Substitutions in a minibinder against a SiaB family protein kinase

The binder covers the edge of a β-sheet, an adjoining helix and a nearby loop on its target, a SiaB family protein kinase from Enterobacterales. The first strand of this 72-residue minibinder pairs with the sheet edge, and its first helix lies along the target helix. All structures and binding effects described here come from computation, not measurement.

Target sequence: MMPDIKYTEFFSPSHQHDITLYYVGYFSQNIISSLAETMRLQLEKKQLPAGIRRRLFSTFVEMVQNITRYSAAQLTAFDHPIEVRHGSVCLGYENGKYFLLCANPVSPDDVEKLRGRLEPLRGMTLDEIRLAYKVSLRDETPSSSKGADMGLLTVARDASEPLQFTFRADASTGLSTFYLKAII

Starting binder sequence: VSKRLERIPSSLYIPKGDFSLEESLRAAERIANAKYDELRPSFGRVEFELFVREDDDSYIFTFDFVFERRDE

Here is the predicted structure of the unmutated complex.
């Protein structure tokens, strides 16, 4: 199994890594549910501790829902858009830990939005992330942006290492590819 | 206006050690059915193609959703 070259900068060069699940294509809620069921069955066969399985599952759901929020590659049926967006997700194992890695194209505006959400987390301790999560949970402002913010905080809280991310510009499209890796 | 076929591909990789071929096919079919159900209402006449191949480590599934596209 060979992820495309866009993923290689996130894999350890000195370790052989095992890919457990890799999907590239379009994401909808029904497709996400089907991918999640496949992953659940795979993790049960590996006999992982229940806590690890729960964190992997919740992290998977949050990260692939992020594709449906930010992917610039929305499918169009003839003359109208559909609630389906293109990206990829990889569940793998390296250096004794499982990881989730997602990629999708994003607009320049979304690069700045995502960077603004993610850069602060890079410099935070786990205790600071837990506090930010509690503060955000107490915020009574209902909005779809709060759901996106809580999703990334949940991923950061449940990861065993700081989230890794990068943006790679694609001059041919004027978009960037957003990469996000969570080590569990 | 002329019509031609277009494809919407997706690919799924499943390691051979995790699932049997039968289990891998069931997983691929589940995702393919979800893709078909999601896309069919918007595209009209459609076909679905499932292709299976393997390398040394994985089963590789390609799910093509095929529809007629109208050219301008």
């Amino acid at each position: 199994m060979m992820p495309d070259i866009k993923y290689t900068e996130f894999f350890s060069p000195s370790h052989q890594h095992d890919i457990t699940l890799y999907y590239v294509g379009y994401f909808s809620q029904n497709i996400i549910s089907s991918l999640a069921e496949t992953m659940r069955l795979q993790l049960e066969k590996k006999q992982l501790p229940a806590g690890i399985r729960r964190r992997l599952f919740s992290t998977f759901v949050e990260m692939v829902q992020n594709i449906t929020r930010y992917s610039a590659a929305q499918l169009t049926a003839f003359d109208h858009p559909i609630e389906v967006r293109h990206g990829s997700v990889c569940l793998g194992y390296e250096n004794g830990k499982y990881f989730l890695l997602c990629a999708n194209p994003v607009s320049p505006d979304d690069v700045e939005k995502l960077r603004g959400r993610l850069e602060p987390l890079r410099g935070m301790t786990l205790d600071e992330i837990r506090l930010a999560y509690k503060v955000s949970l107490r915020d009574e402002t209902p909005s779809s942006s709060k759901g996106a913010d809580m999703g990334l905080l949940t991923v950061a809280r449940d990861a065993s290492e700081p989230l890794q991310f990068t943006f790679r510009a694609d001059a041919s499209t004027g978009l960037s590819t957003f990469y996000l890796k969570a080590i569990i | 206006v002329s019509k031609r076929l277009e494809r919407i591909p997706s690919s799924l990789y499943i390691p051979k050690g995790d699932f049997s071929l039968e289990e891998s096919l069931r997983a691929a079919e589940r995702i393919a059915n979800a893709k078909y159900d999601e896309l069919r209402p918007s595209f009209g006449r459609v076909e679905f193609e499932l292709f299976v191949r393997e390398d040394d480590d994985s089963y590789i599934f390609t799910f093509d959703f095929v529809f007629e596209r109208r050219d301008e």

Each mutant is made from, and compared with, the working design, meaning the best design so far. Substitutions always refer to the binder and are carried forward only where stated.

1. R30K alters a helix arginine that rests against target Ser34 and Glu37 and hydrogen-bonds to target Thr38. Were the binder to take on R30K, the predicted result would be improved binding. The lysine only grazes target Ser34, so the contacts do not explain the gain. R30K is carried forward.

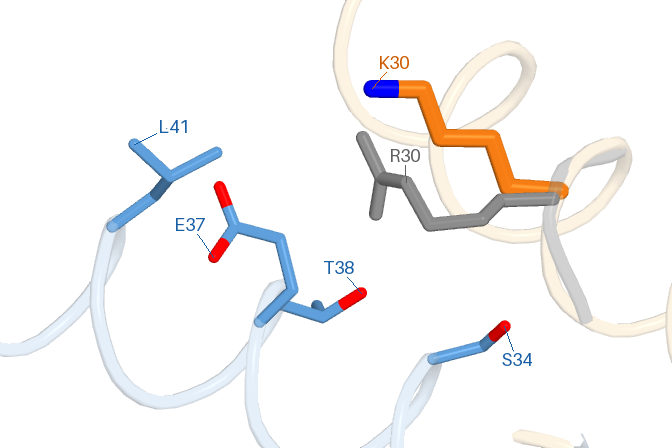
R30K beside target Ser34, Glu37, Thr38 and Leu41, with the old side chain gray, the new one orange and target residues blue. Here and below, any dashes link polar atoms that lie close in one sampled model; the text follows the consensus of the predictions, so the two can differ.

2. S11T changes a first-strand serine whose backbone hydrogen-bonds to that of target Val24. Against the target, this mutant is a predicted regression from the working design. The backbone bond persists, and the contacts offer no reason why an added methyl group should be unfavorable.

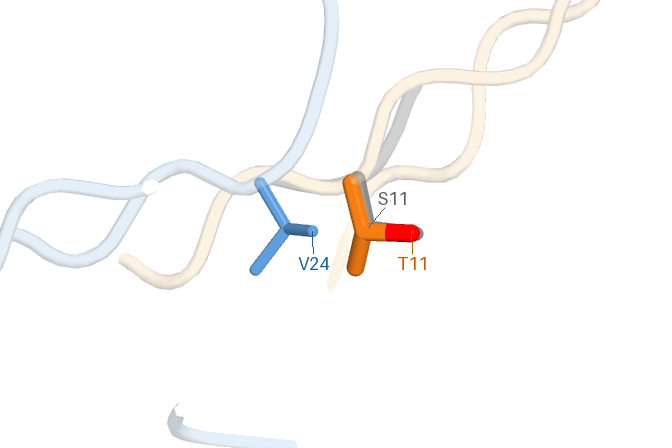
S11T beside target Val24.

3. F19Y adds a hydroxyl to a loop phenylalanine lying against target Leu41, Gln42 and Lys45. The modelled effect is a much looser hold on the target. No reliable bound arrangement emerges. One possibility is that the hydroxyl must shed water without finding a hydrogen-bond partner.

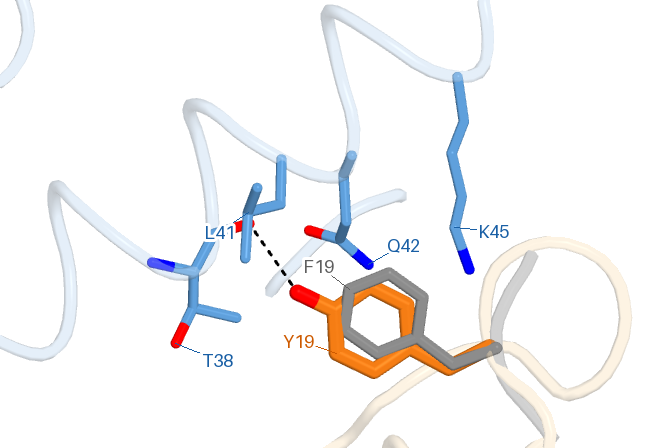
F19Y with target Thr38, Leu41, Gln42 and Lys45.

4. R70K replaces a loop arginine that touches target Phe78. Applied to this binder, it is predicted to be roughly neutral for binding. Lysine keeps the contact, suggesting that either long, positive side chain serves. The working design retains arginine.

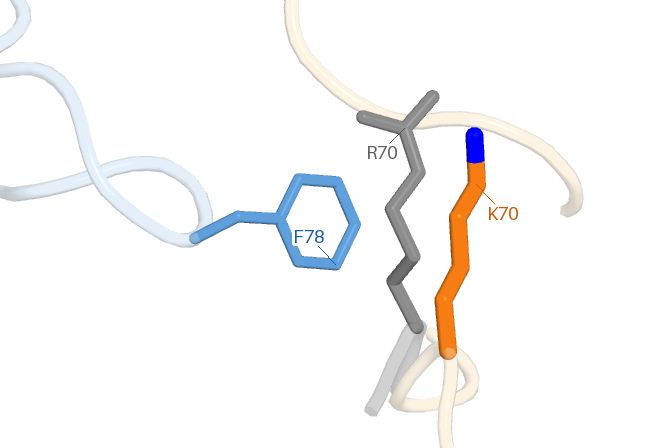
R70K next to target Phe78.

5. S11D puts a negative charge on the strand position paired with target Val24. Were the binder to adopt it, a large loss of binding would be expected. The backbone bond survives, but binder Phe43 and Phe67 leave target Phe78, and binder Phe63 leaves target Tyr23. Aspartate is a poor strand former and may shift how the binder's sheet sits.

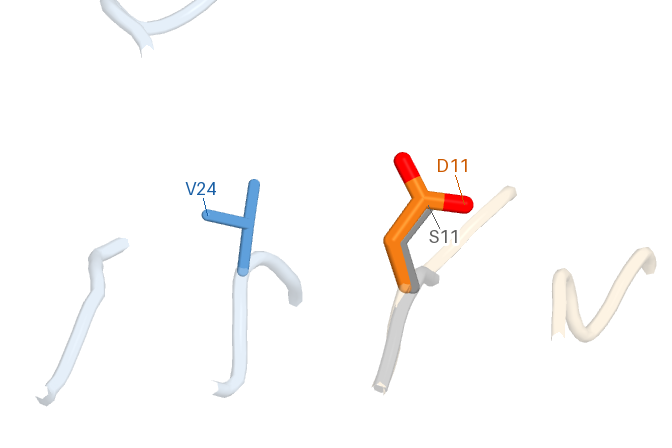
S11D beside target Val24.

6. A27V enlarges a helix alanine that faces target Thr38. The computed outcome is a large step back from the working design. Valine still meets that threonine, while binder Phe63 loses target Tyr23. Branching at the β-carbon, which helices generally disfavor, may disturb the packing here.

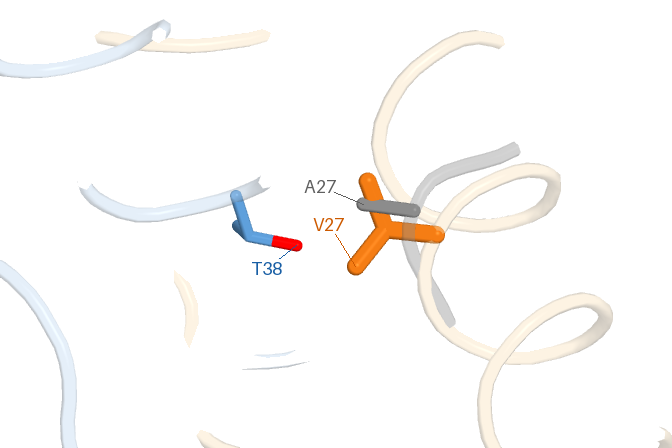
A27V opposite target Thr38.

7. F63V removes a third-strand aromatic ring that contacts target Tyr23. The binder's predicted hold becomes far looser. Valine makes no lasting target contact, probably because it is too short to reach the tyrosine, and it may also leave a gap in the binder's core.

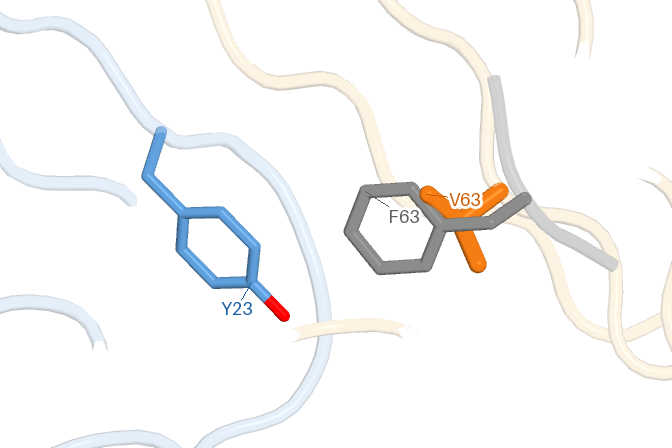
F63V with target Tyr23.

8. A27V+A34V+L39M+F67W changes three helix residues, which respectively touch target Thr38, Asn30 with Ile31, and Leu75, and a strand residue touching target Phe78. Together they are predicted to be detrimental to binding. The helix positions keep their partners, but tryptophan finds no stable one, and binder Ile31 separates from target Ser34 and Leu35. The valines may hold the helices apart. The loss is smaller than with A27V alone, for reasons the contacts leave unclear.

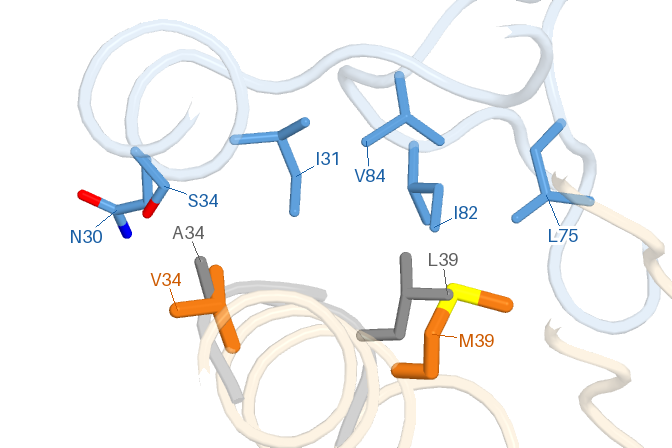
A34V and L39M among target Asn30, Ile31, Ser34, Leu75, Ile82 and Val84.

9. F67I replaces the third-strand phenylalanine that meets target Phe78. Were the binder to carry it, the computed result would be a loss of binding. Isoleucine has no persistent target contact, and binder Leu39, Phe43 and Phe63 each lose a packing partner, although binder Phe43 and Arg69 gain target Thr76. Since tryptophan also failed to keep the Phe78 contact, phenylalanine's particular shape may matter.

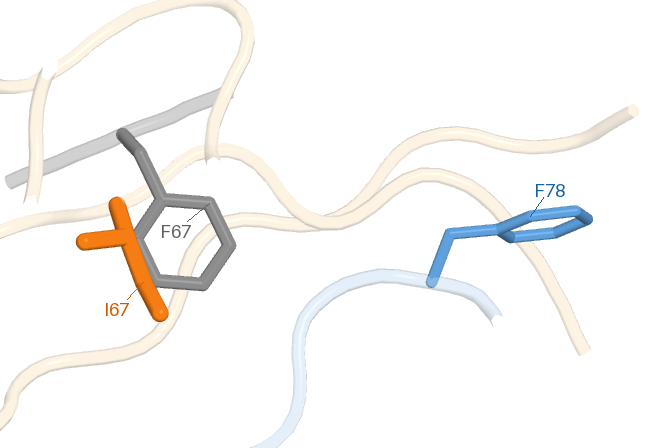
F67I near target Phe78.

10. L12Q+E38I+S42K+F63A alters two strand residues around target Tyr23 and two helix residues, binder Glu38 by target Ser28 and Val84 and binder Ser42 by target Ile82. The prediction places this mutant far behind the working design. Its position on the target cannot be assigned with confidence. Stripping hydrophobic groups from around the tyrosine is a plausible cause, consistent with F63V, though no substitution is isolated.

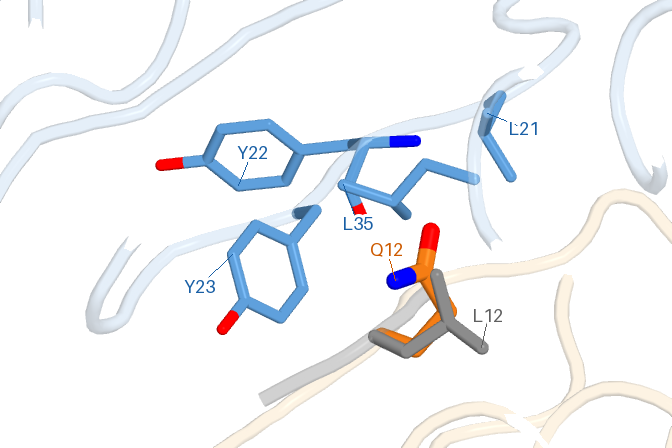
L12Q laid onto the working design's pose, with target Leu21, Tyr22, Tyr23 and Leu35.

11. S10I+F19W+E38H+F63M changes both binder Ser10 and Phe63 at target Tyr23, along with binder Phe19 on the target helix and Glu38 beside target Ser28. The expected effect is a far looser hold. The model yields no dependable complex. Two phenylalanines that were sensitive to single substitutions are replaced at once, which may account for the result.

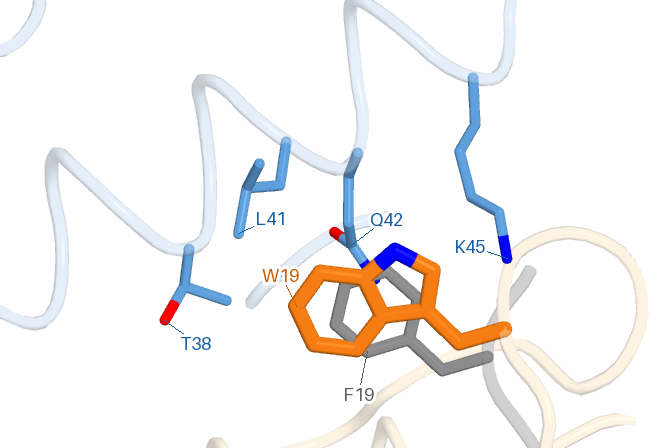
F19W with target Thr38, Leu41, Gln42 and Lys45.

12. I8G+S11V+L12F+R69I changes first-strand residues that respectively contact target Tyr26 and Leu75, Val24, and Leu21 and Tyr23, plus a loop arginine brushing target Phe78. The combination is predicted to be strongly detrimental. Valine adds packing against target Val24 and phenylalanine reaches target Leu35, but glycine scarcely meets target Tyr26 and isoleucine only skims target Thr76. Binder Leu39, Phe43 and Phe63 also lose contacts, so the local gains seem outweighed by a poorer overall fit.

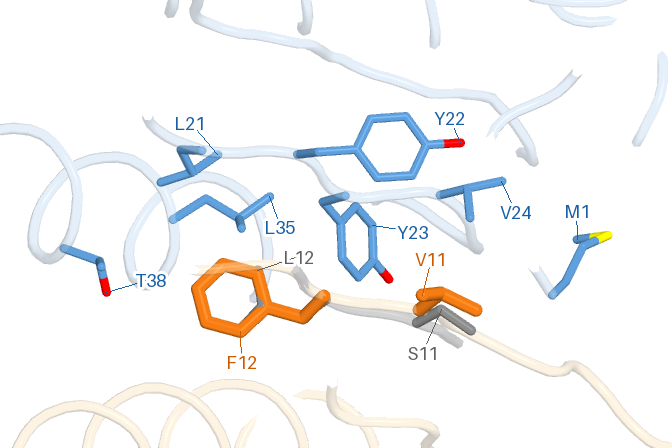
L12F and S11V with target residues including Leu21, Tyr23, Val24 and Leu35.

13. P15K replaces a first-strand proline that sits against target Ile19 and Thr20. Were the binder to take on P15K, the predicted result would be a large improvement in binding. Lysine forms a backbone hydrogen bond with target Thr20 and a salt bridge with target Asp18. Proline lacks an amide hydrogen, so its replacement probably lets the strand pairing extend. These gains appear to outweigh the nearby positive charge of target Lys46 and lost hydrogen bonds to target Tyr23 and Ser28. P15K is carried forward.

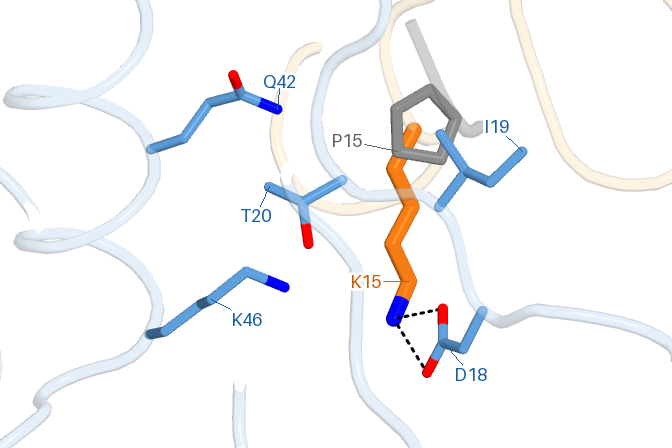
P15K among target Asp18, Ile19, Thr20, Gln42 and Lys46.

14. V66K changes a third-strand valine with no lasting target contact. The mutant is computed to be a regression from the working design. Lysine makes no such contact either, yet binder Leu39 loses target Leu75, and binder Glu38 trades its packing for a hydrogen bond to target Ser28. Valine favors strands and may support the interface indirectly through the fold.

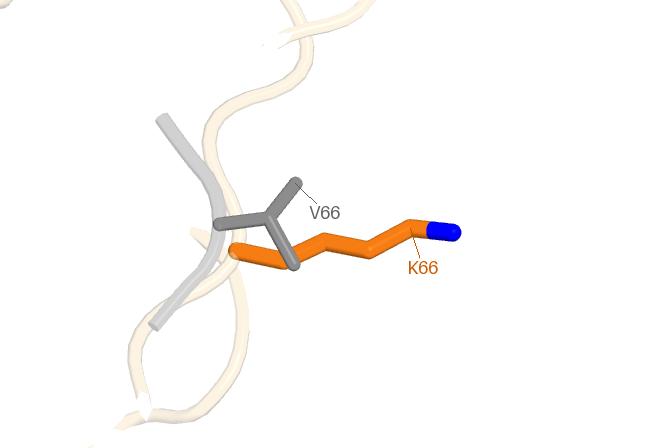
V66K, with no target residue close enough to be drawn.

15. L12I+I14V+D18E+A34H acts at several sites. Binder Leu12 touches target Tyr23, binder Ile14 lightly meets the target's strand and helix, binder Asp18 bonds to target Gln42 and Lys46, and binder Ala34 abuts target Asn30 and Ile31. The modelled hold on the target is much looser. No trustworthy binding geometry remains. Histidine may crowd the helices, or glutamate may misplace the charge, but these effects cannot be separated.

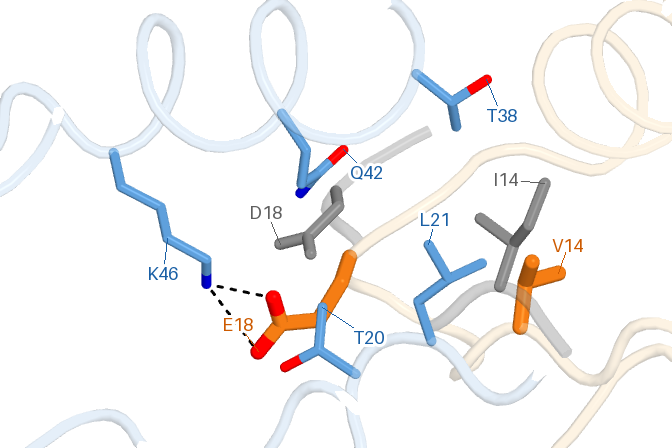
D18E and I14V with target Thr20, Leu21, Thr38, Gln42 and Lys46.

16. S10I+A27L+K35L+D55N replaces residues touching target Tyr23, Thr38 and Ile31, respectively, and a second-strand aspartate without a regular target partner. Applied to this binder, the set is predicted to benefit binding. Binder Ile10 spans target Tyr23 and Gly25, binder Leu35 keeps the contact with target Ile31, and the binder's own Ile31 gains target Tyr23 and Ile31. Binder Leu27 only grazes target Thr38, and the asparagine remains unengaged. Broader hydrophobic packing plausibly offsets losses such as the salt bridge from binder Glu23 to target Lys45, though no single substitution can be credited. All four are carried forward.

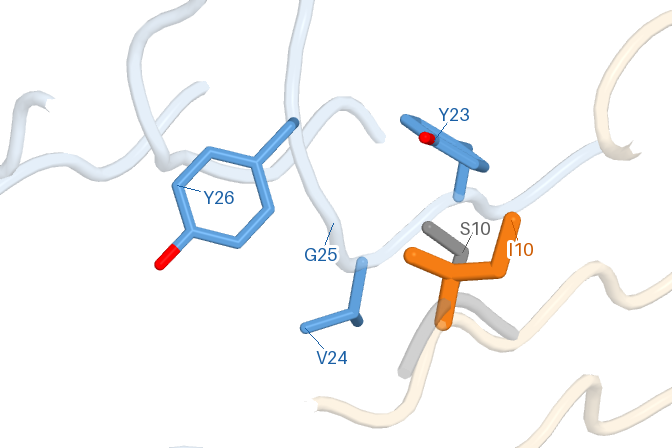
S10I beside target Tyr23, Val24, Gly25 and Tyr26.

17. S11D+E38I+D57P+E72R changes the serine paired with target Val24, the glutamate against target Ser28 and Val84, a loop aspartate with no stable target contact, and the terminal glutamate on target Phe78. Were the binder to adopt these, a loss of binding would be expected. Binder Asp11 gains a salt bridge to target Lys6, but the isoleucine keeps only target Val84, and neither proline nor arginine engages the target. The new ion pair apparently cannot offset the lost packing or aspartate's poor fit to a strand.

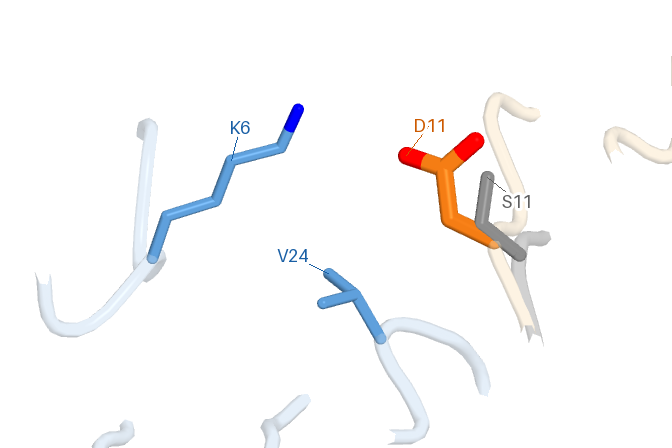
S11D with target Lys6 and Val24.

18. S11D+K15L+E38T+S42G alters the strand residues paired with target Val24 and Thr20, and helix residues lying on target Ser28, Val84 and Ile82. The predicted outcome is a large regression from the working design. Both backbone bonds remain and threonine hydrogen-bonds to target Ser28, but the salt bridge to target Asp18 disappears and glycine only skims the target loop. The lost ion pair, a more flexible helix and the previously unfavorable S11D may all contribute.

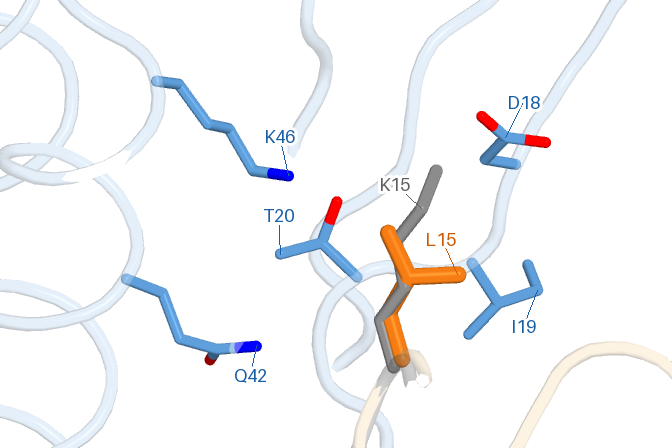
K15L among target Asp18, Ile19, Thr20, Gln42 and Lys46.

The best design overall is mutant 16, which carries S10I+P15K+A27L+R30K+K35L+D55N. It is predicted to bind far better than the starting design, and its interface is modelled with confidence.

Final binder sequence: VSKRLERIPISLYIKKGDFSLEESLRLAEKIANALYDELRPSFGRVEFELFVRENDDSYIFTFDFVFERRDE

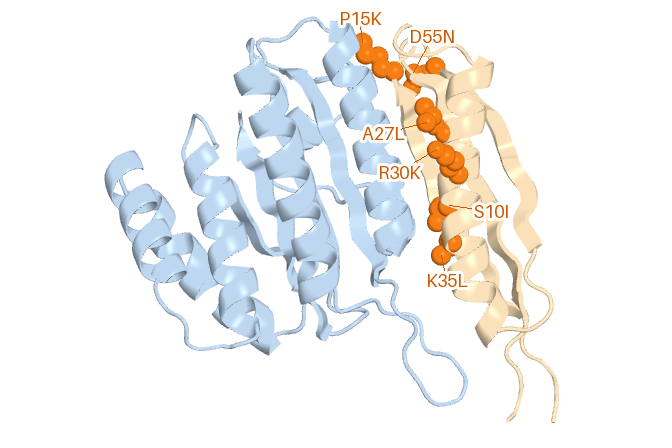
The whole final complex, with the target pale blue, the binder pale orange and side chains that differ from the start as orange spheres.

The predictions favor a binder strand that pairs with target Val24, Tyr22 and Thr20 through the backbones of binder positions 11, 13 and 15. Position 15 does best as lysine, which offers both an amide hydrogen and a positive charge for target Asp18, while position 11 does best as serine. Around target Tyr23 and Ile31, they favor hydrophobic side chains, supplied by binder Ile10, Leu12, Ile31, Ala34 and Leu35, although the evidence here comes from contacts and combined substitutions. At the far end of the target helix, they favor binder Phe19 against target Leu41 and binder Asp18 opposite target Lys46. Binder Glu38, Ser42 and Phe43 cover the target loop.

The predictions disfavor threonine or aspartate at binder position 11, tyrosine at 19 and valine at 27. They also favor keeping binder Phe63, Val66 and Phe67, which may support the interface even though they are not among its final steady contacts. An added contact or salt bridge does not ensure better predicted binding when packing elsewhere is lost.